Designing a nanobody against a Bacteroidota glutaredoxin domain-containing protein

The target is a glutaredoxin domain-containing protein from Bacteroidota. Its site combines a helical surface with nearby loops, mixing hydrophobic and charged side chains.

Target sequence: MTKYIIRIALIFFVSISAFSQQKDIEFKIEDNDKTLSVICFNNSEVTQEVVLTLKEVKGLKGYSKPITKTLAPKSKINFIDLTYDYVYSYKLAYSKKPVITSEEKTKKLKEKNAHLLEDYTKINEGIVIFDDTECTRCSFATNFMMENNIDFKIVDISKNEENLKLMWKTIREKGLSLKVKTPVIMVNGEVSHSHNDLQQFLEGLK

Starting nanobody, our initial lead: EVQLVESGGGLVQAGGSLRLSCVASGIDIEDLAMAWYRQPPGNERDWVATIYDNKKHYADSVKGRFTVSRDNAKNTLYLQMNSLEPEDTATYYCWDYLLEIWGQGTLVTVSS

Predicted structure:
């Protein structure tokens, strides 16, 4: 019985850093009779986002698309378990990038998603949050949506009084309670506020 | 009928203080969103401050000098204005977000 394991290492990414005796990202394959566990080690001092790609997969079940995971410094994680009956083959490729700082990540994500709504007729499409900078629940909601790659638009009510008027007009027109606990969130034109379990509500947006 | 009646305006020297009142009748202001606006002579109305729930928002030009508050027992909205400047000269209005009604206004004149 012949096993063919083809390793494609992105050595050039590892060698750009001051060349060390150990690669920042290492993969180990554990074969436990009909199960392959693909384990990734982050040997670096920084958090890494790693994308695993398997190519030319034969005889293995459980892989369908590239897998992305974030690894803390000096840690390991199981990326995927695969199964086989007899003979299998694959090529392993990966990419890595250091996780940018929380502050820098938030700035970039706000630039992607943080814009004033310029056309009021579009508040009825997708997810819109009326964001108040003094509202910790609003920050929780925006961070949740950004971290989960949920597309949304921001209406900034903290420094733009027309946006604050728009929020109140929307609440009034929908006949909702005027005792508002922020955030106020629209989902395809449906307005809600004062969520008893905000995290559960946000999980429903996925 | 719902009415908002402002008072407390007048002439004050720069650096001085005034407290404006807005008495509401026909509506209970507890838990409502309300605001102060001002209209400088010959200009449009500008937003000054908003209060709703426990949150207060201010225009940049008044932040740190003005404080919005309310007394639910008196059904009255207040604007405390400190360190007044000639640029604060305006007619001041209170506003209700529910019915979108204005009071009659109270004139504040700040002299140098």
């Amino acid at each position: 019985m012949t096993k063919y394991i083809i390793r494609i290492a992105l050595i050039f990414f590892v060698s750009i850093s001051a060349f060390s005796q150990q690669k920042d990202i290492e993969f180990k394959i554990e074969d436990n009779d009909k199960t392959l566990s693909v384990i990734c080690f982050n040997n670096s001092e920084v958090t890494q986002e790693v994308v695993l790609t398997l190519k030319e997969v034969k005889g293995l079940k459980g892989y369908s698309k590239p897998i992305t995971k974030t690894l803390a410094p000096k840690s390991k994680i199981n990326f995927i378990d695969l199964t086989y009956d007899y003979v299998y083959s694959y090529k392993l490729a990966y990419s890595k990038k250091p996780v940018i700082t929380s502050e820098e990540k938030t700035k970039k994500l706000k630039e992607k998603n943080a814009h004033l709504l310029e056309d009021y007729t579009k508040i009825n499409e997708g997810i819109v949050i009326f964001d108040d900078t003094e509202c910790t629940r609003c920050s929780f909601a925006t961070n949740f949506m950004m971290e989960n790659n949920i597309d949304f638009k921001i209406v900034d009510i903290s420094k733009n009084e027309e946006n604050l008027k728009l929020m109140w007009k929307t609440i009034r027109e929908k006949g909702l309670s005027l005792k508002v606990k922020t955030p106020v969130i629209m989902v395809n034109g449906e307005v809600s506020h004062s969520h008893n379990d905000l995290q559960q509500f946000l999980e429903g947006l996925k | 009928e719902v009415q908002l009646v402002e008072s407390g305006g007048g002439l004050v020297q720069a650096g001085g203080s005034l407290r404006l009142s807005c008495v509401a009748s026909g509506i209970d202001i507890e838990d409502l969103a309300m605001a102060w606006y001002r209209q400088p002579p010959g200009n449009e109305r500008d937003w000054v401050a908003t209060i709703y729930d426990n949150k207060k928002h201010y225009a940049d030009s008044v932040k740190g000098r003005f404080t919005v508050s309310r007394d639910n027992a008196k059904n009255t909205l207040y604007l405390q204005m400190n360190s007044l400047e000639p640029e604060d000269t305006a007619t001041y209005y209170c506003w209700d977000y529910l019915l979108e009604i204005w009071g009659q206004g109270t004139l504040v004149t700040v002299s140098s």

Numbering runs sequentially along each chain, without an antibody scheme. Every swap is in the binder, and every residue numbered above 112 is the target's. All structures and outcomes here express a computational view of the interface, and none was measured in a lab.

1. What happens if we combine A33I in CDR1 with Y97V in CDR3? Prediction: the effect is negative. In the current lead, A33 rests against target W168, while Y97 covers L164, K165 and W168. The mutant cannot be placed reliably, so its contacts are unknown, but valine may be too small to replace the ring.

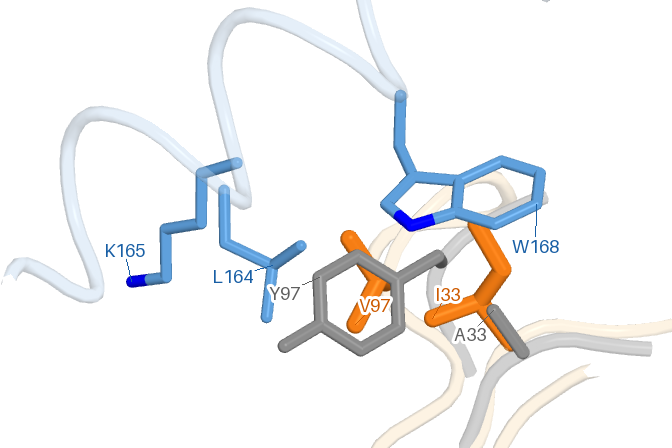
Y97V and A33I overlaid on the earlier pose near target L164, K165 and W168, with old side chains gray, new ones orange and target residues blue. Each close-up shows one of several predicted models, with close polar atoms joined by dashes; the text counts only contacts that most of the models share.

2. How about Y52W in CDR2 with E100D in CDR3? Prediction: binding is expected to suffer. Y52 hydrogen-bonds to target D132 and touches L164 and W168, and E100 forms a salt bridge with target R172. No dependable arrangement emerges. Tryptophan lacks the hydroxyl and aspartate has less reach, so either could be responsible.

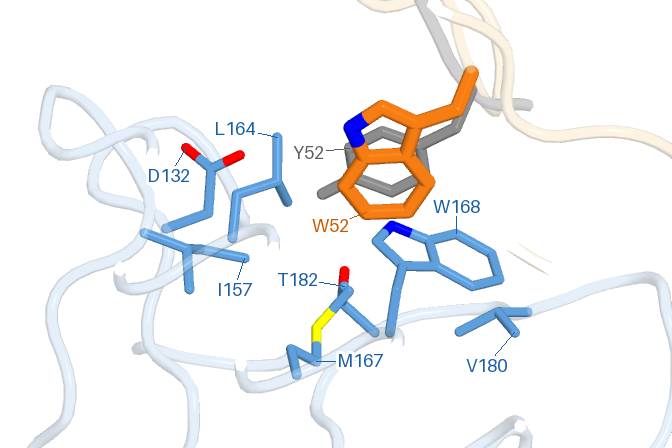
Y52W beside target D132, L164 and W168.

3. What do D31L and L32K do in CDR1? Prediction: the pair impairs modelled binding. D31 pairs with the positive charge of target K179, and L32 lies against L178. The mutant's position is uncertain, but removing an acid beside a lysine and adding charge beside a leucine plausibly spoils both matches.

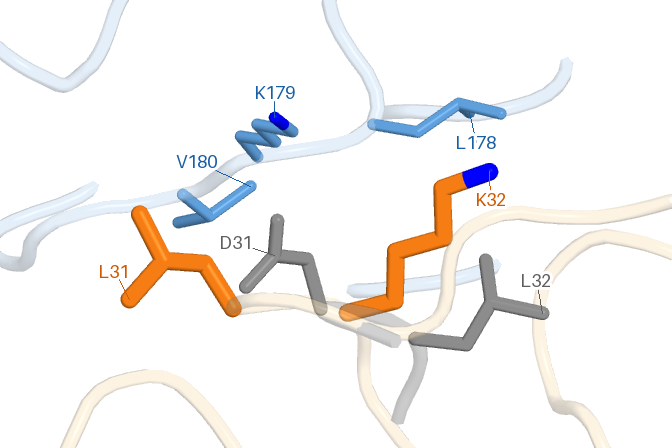
D31L and L32K near target L178, K179 and V180.

4. Suppose we introduce glutamines, D31Q in CDR1 and K55Q in CDR2? Prediction: the effect is about neutral, and the current lead stays. Q31 gives up the salt bridge and only grazes target L178 and K179. Where K55 leaned on target D132 and C135, Q55 just brushes that loop, and binder E100 loses its packing against R172. These contacts appear dispensable here.

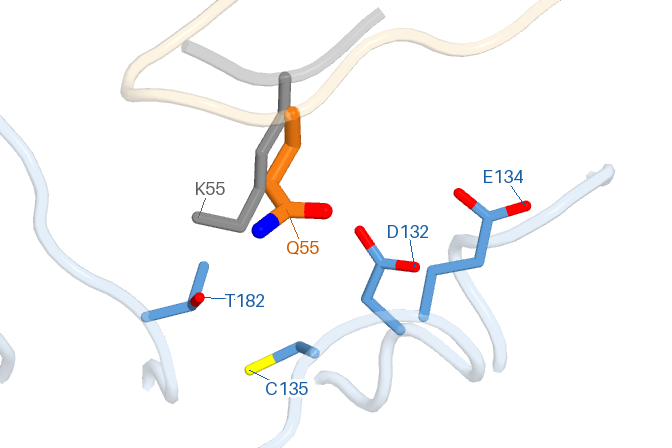
K55Q near target D132, E134, C135 and T182.

5. What if A33I comes with T50V in CDR2? Prediction: this combination has a negative effect. A33 and T50 meet the target helix at W168 and L164, respectively. Both swaps add hydrophobic character, yet the mutant finds no convincing placement, suggesting that greasiness alone is insufficient.

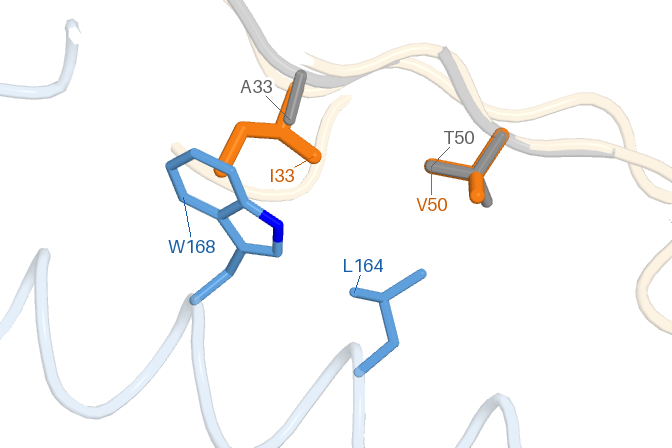
A33I and T50V overlaid on the earlier pose beside target L164 and W168.

6. How does D31E fare alongside Y52I? Prediction: computed binding is impaired. Glutamate keeps the charge that paired with target K179, whereas isoleucine cannot reproduce the hydrogen bond from Y52 to target D132. That makes Y52I the likelier culprit, though there is no trustworthy structure to check.

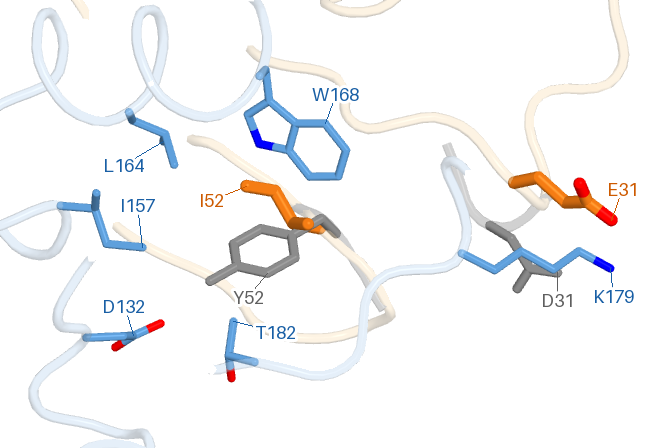
Y52I and D31E overlaid on the earlier pose near target D132, W168 and K179.

7. And D53Y in CDR2 together with E100D? Prediction: the effect comes out negative. D53 only skims target V180, while E100 bridges to R172. The new contacts are unresolved. A bulky ring might crowd the target loop, or the shorter acid might miss the arginine.

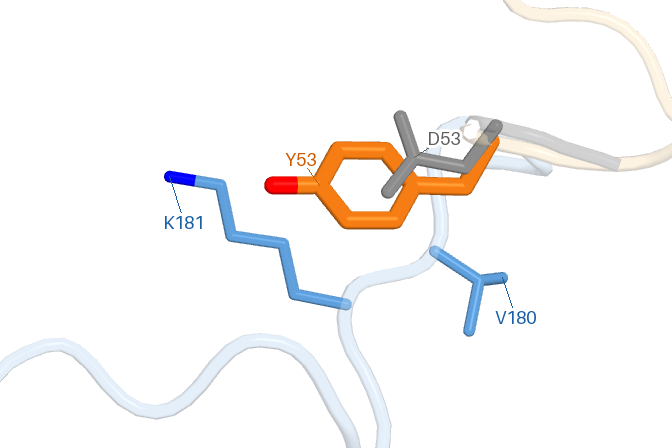
D53Y beside target V180 and K181.

8. What follows from K55I and H57L, both in CDR2? Prediction: the swaps are expected to impair binding. K55 lies along target D132 and C135, and H57 hydrogen-bonds to D132 while touching S158. The mutant has no clear docking position, perhaps because hydrocarbon side chains offer this polar patch no hydrogen bonds.

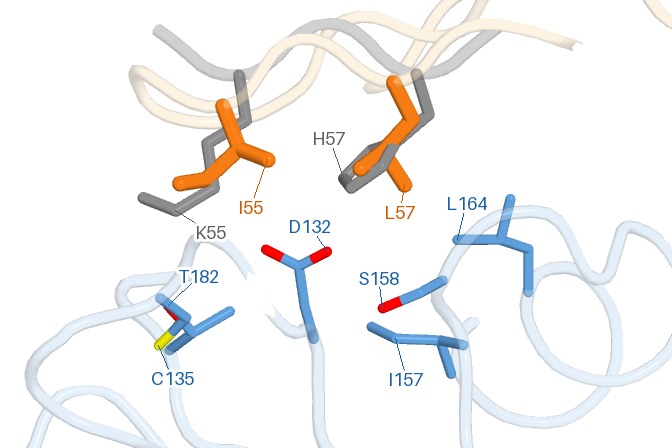
H57L and K55I near target D132, C135 and S158.

9. Where does D31F with H57A take us? Prediction: in a negative direction. Phenylalanine cannot make the salt bridge to target K179, nor alanine the hydrogen bond to D132, and the mutant's placement is doubtful. Since mutant 4 tolerates losing that salt bridge, suspicion falls on the missing histidine or the added bulk.

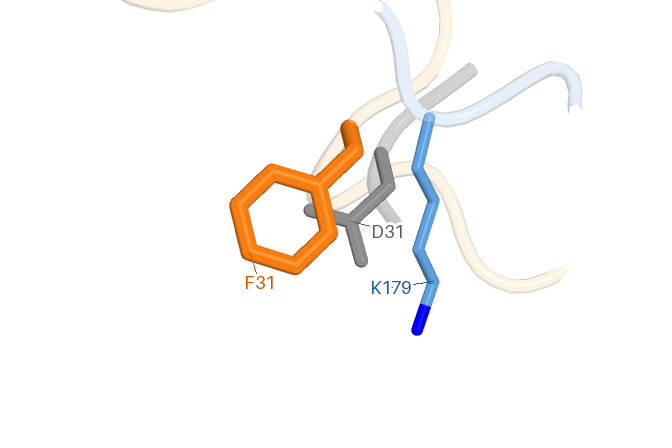
D31F beside target K179.

10. What would you expect from A33S plus H57L? Prediction: modelled binding weakens. Serine brings a hydroxyl where alanine met target W168, and leucine removes the group that bonded to D132. Either could matter, and the complex is too uncertain to separate them.

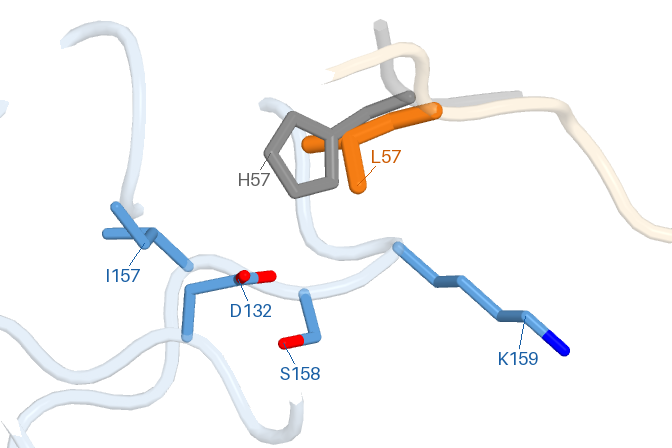
H57L near target D132, I157 and S158.

11. What about T50A and Y97S? Prediction: their joint effect is negative. T50 touches target L164, and Y97 spreads across L164, K165 and W168. Smaller side chains probably cover less of this helix, although no reliable model shows where they sit.

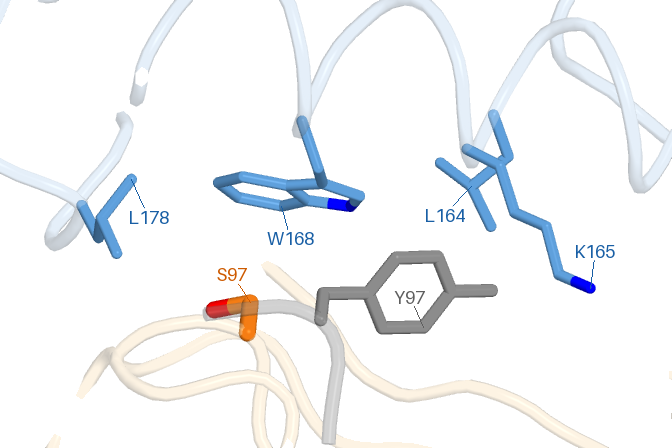
Y97S beside target L164, K165 and W168.

12. What happens with A33F in CDR1 and L98A in CDR3? Prediction: the effect is strongly positive, and this mutant becomes the current lead. A33 reached only target W168, but F33 nestles against L164, M167, W168 and V180. L98 touched target R172 and L178, whereas A98 meets W168 and L178. Elsewhere, binder K55 and H57 gain contact with E134, and Y97 with E161, while D31 and T50 lose their packing against K179 and L164. The flat ring plausibly fills a hydrophobic hollow and the alanine may allow a closer approach, but neither swap is tested alone.

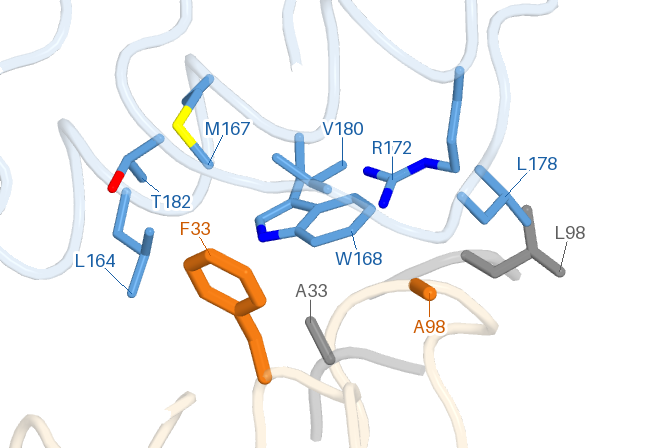
A33F and L98A among target L164, M167, W168, R172, L178 and V180.

13. With F33 and A98 carried forward, what do Y52S and Y97F do? Prediction: they impair computed binding. Y52 hydrogen-bonded to target D132, which S52 scarcely reaches. F97 keeps the contacts with target L164 and W168 and the backbone hydrogen bond to R172, but loses tyrosine's hydrogen bond and packing with E161. Binder W47 also loses packing there. New links from binder D28 and E30 to target K179 apparently fail to compensate.

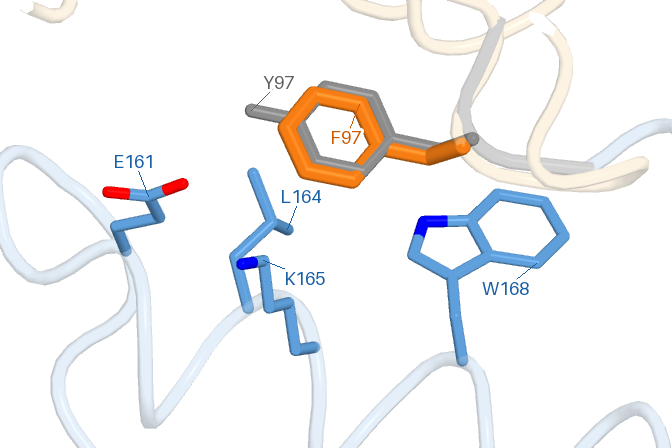
Y97F near target E161, L164, K165 and W168.

14. How does the current lead respond to F33T and K55T? Prediction: the effect is large and negative. F33 spans the target's hydrophobic patch, and K55 lies against E134 and C135. The mutant cannot be positioned with confidence, and threonine may be too short for either job.

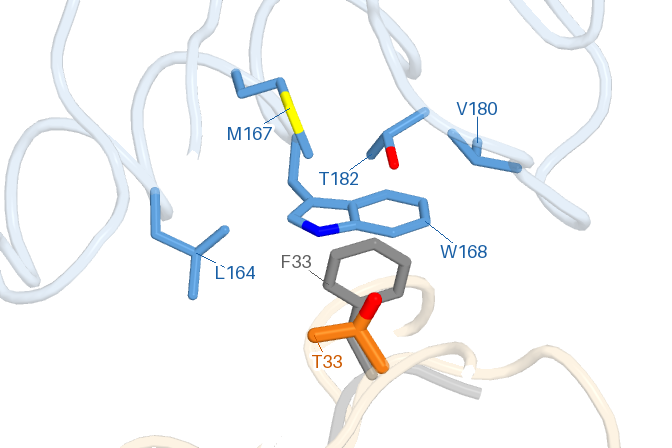
F33T beside target L164, M167, W168 and V180.

15. And if those positions take F33V and K55H? Prediction: expected binding drops sharply. Valine is hydrophobic but unlikely to stretch from target L164 to V180 as the ring does, and histidine offers less positive charge near E134. Without a settled structure, both explanations remain inferences.

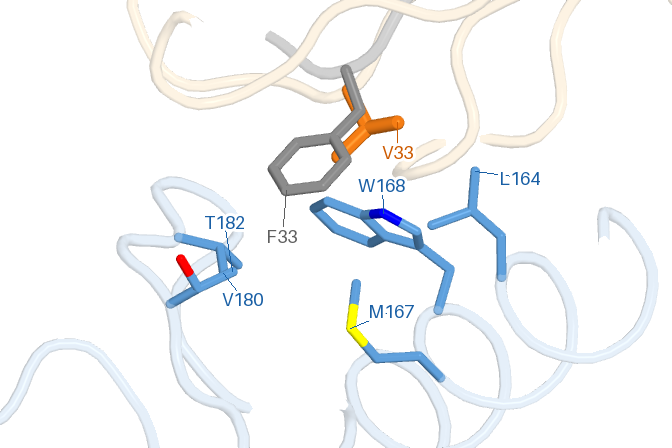
F33V beside target L164, M167, W168 and V180.

16. What comes of H57L with Y97P? Prediction: modelled binding is severely impaired. H57 hydrogen-bonds to target D132. Y97 bonds to E161, covers L164 and W168, and makes a backbone hydrogen bond to R172. No credible complex results. Both side-chain hydrogen bonds become impossible, and proline may also distort CDR3.

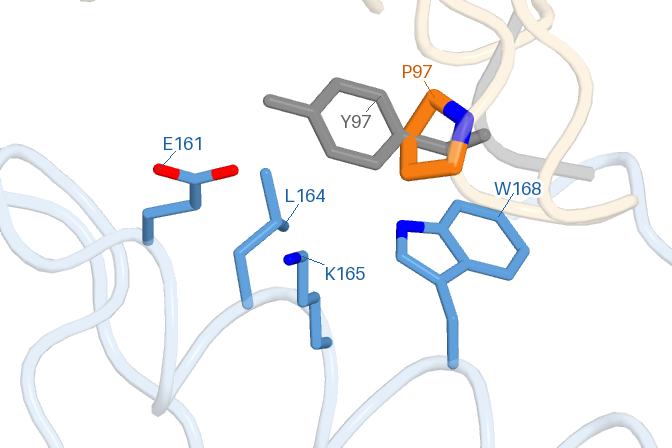
Y97P near target E161, L164 and W168.

17. What do we get from L32R in CDR1 and D53E in CDR2? Prediction: the pair is expected to improve binding, and it becomes the current lead. Neither L32 nor D53 had a steady target contact in the preceding lead, and R32 has none either. E53, however, hydrogen-bonds to both the backbone and side chain of target T182. Binder T50 gains a hydrogen bond to E161, while H57 loses contact with E134. Glutamate's extra reach is a plausible explanation, and the contacts leave any contribution from R32 unexplained.

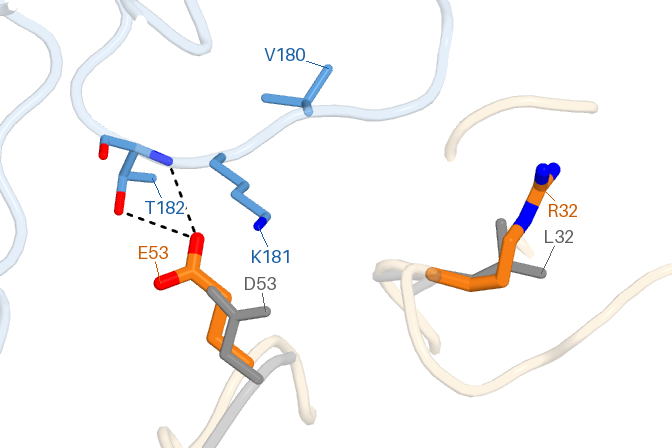
D53E and L32R near target V180, K181 and T182.

The best design is mutant 17, carrying L32R, A33F, D53E and L98A. It is predicted to improve binding greatly over the start, with moderate confidence in the modelled interface.

Final sequence: EVQLVESGGGLVQAGGSLRLSCVASGIDIEDRFMAWYRQPPGNERDWVATIYENKKHYADSVKGRFTVSRDNAKNTLYLQMNSLEPEDTATYYCWDYALEIWGQGTLVTVSS

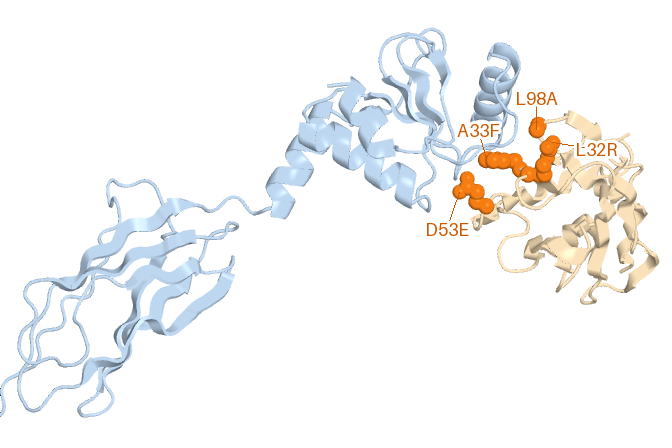
The whole final complex, with the target pale blue, the binder pale orange and the side chains that differ from the start as orange spheres.

So what does this target want? The predictions favor an aromatic ring at binder position 33 against target L164, M167, W168 and V180, paired with a small residue at 98. Around that core they favor polar partners: Y52 and H57 for target D132, E53 for T182, and E100 for R172. Binder Y97 both covers the helix and bonds to target E161, joined there by T50 and the framework residues Y37 and W47.

The predictions disfavor serine or beta-branched residues at 33, replacing the hydrogen-bonding rings at 52, 57 and 97, and shortening the acid at 100. Positions 31 and 55 tolerate glutamine in the starting design. Because every swap comes with a partner, these preferences for individual positions remain inferences.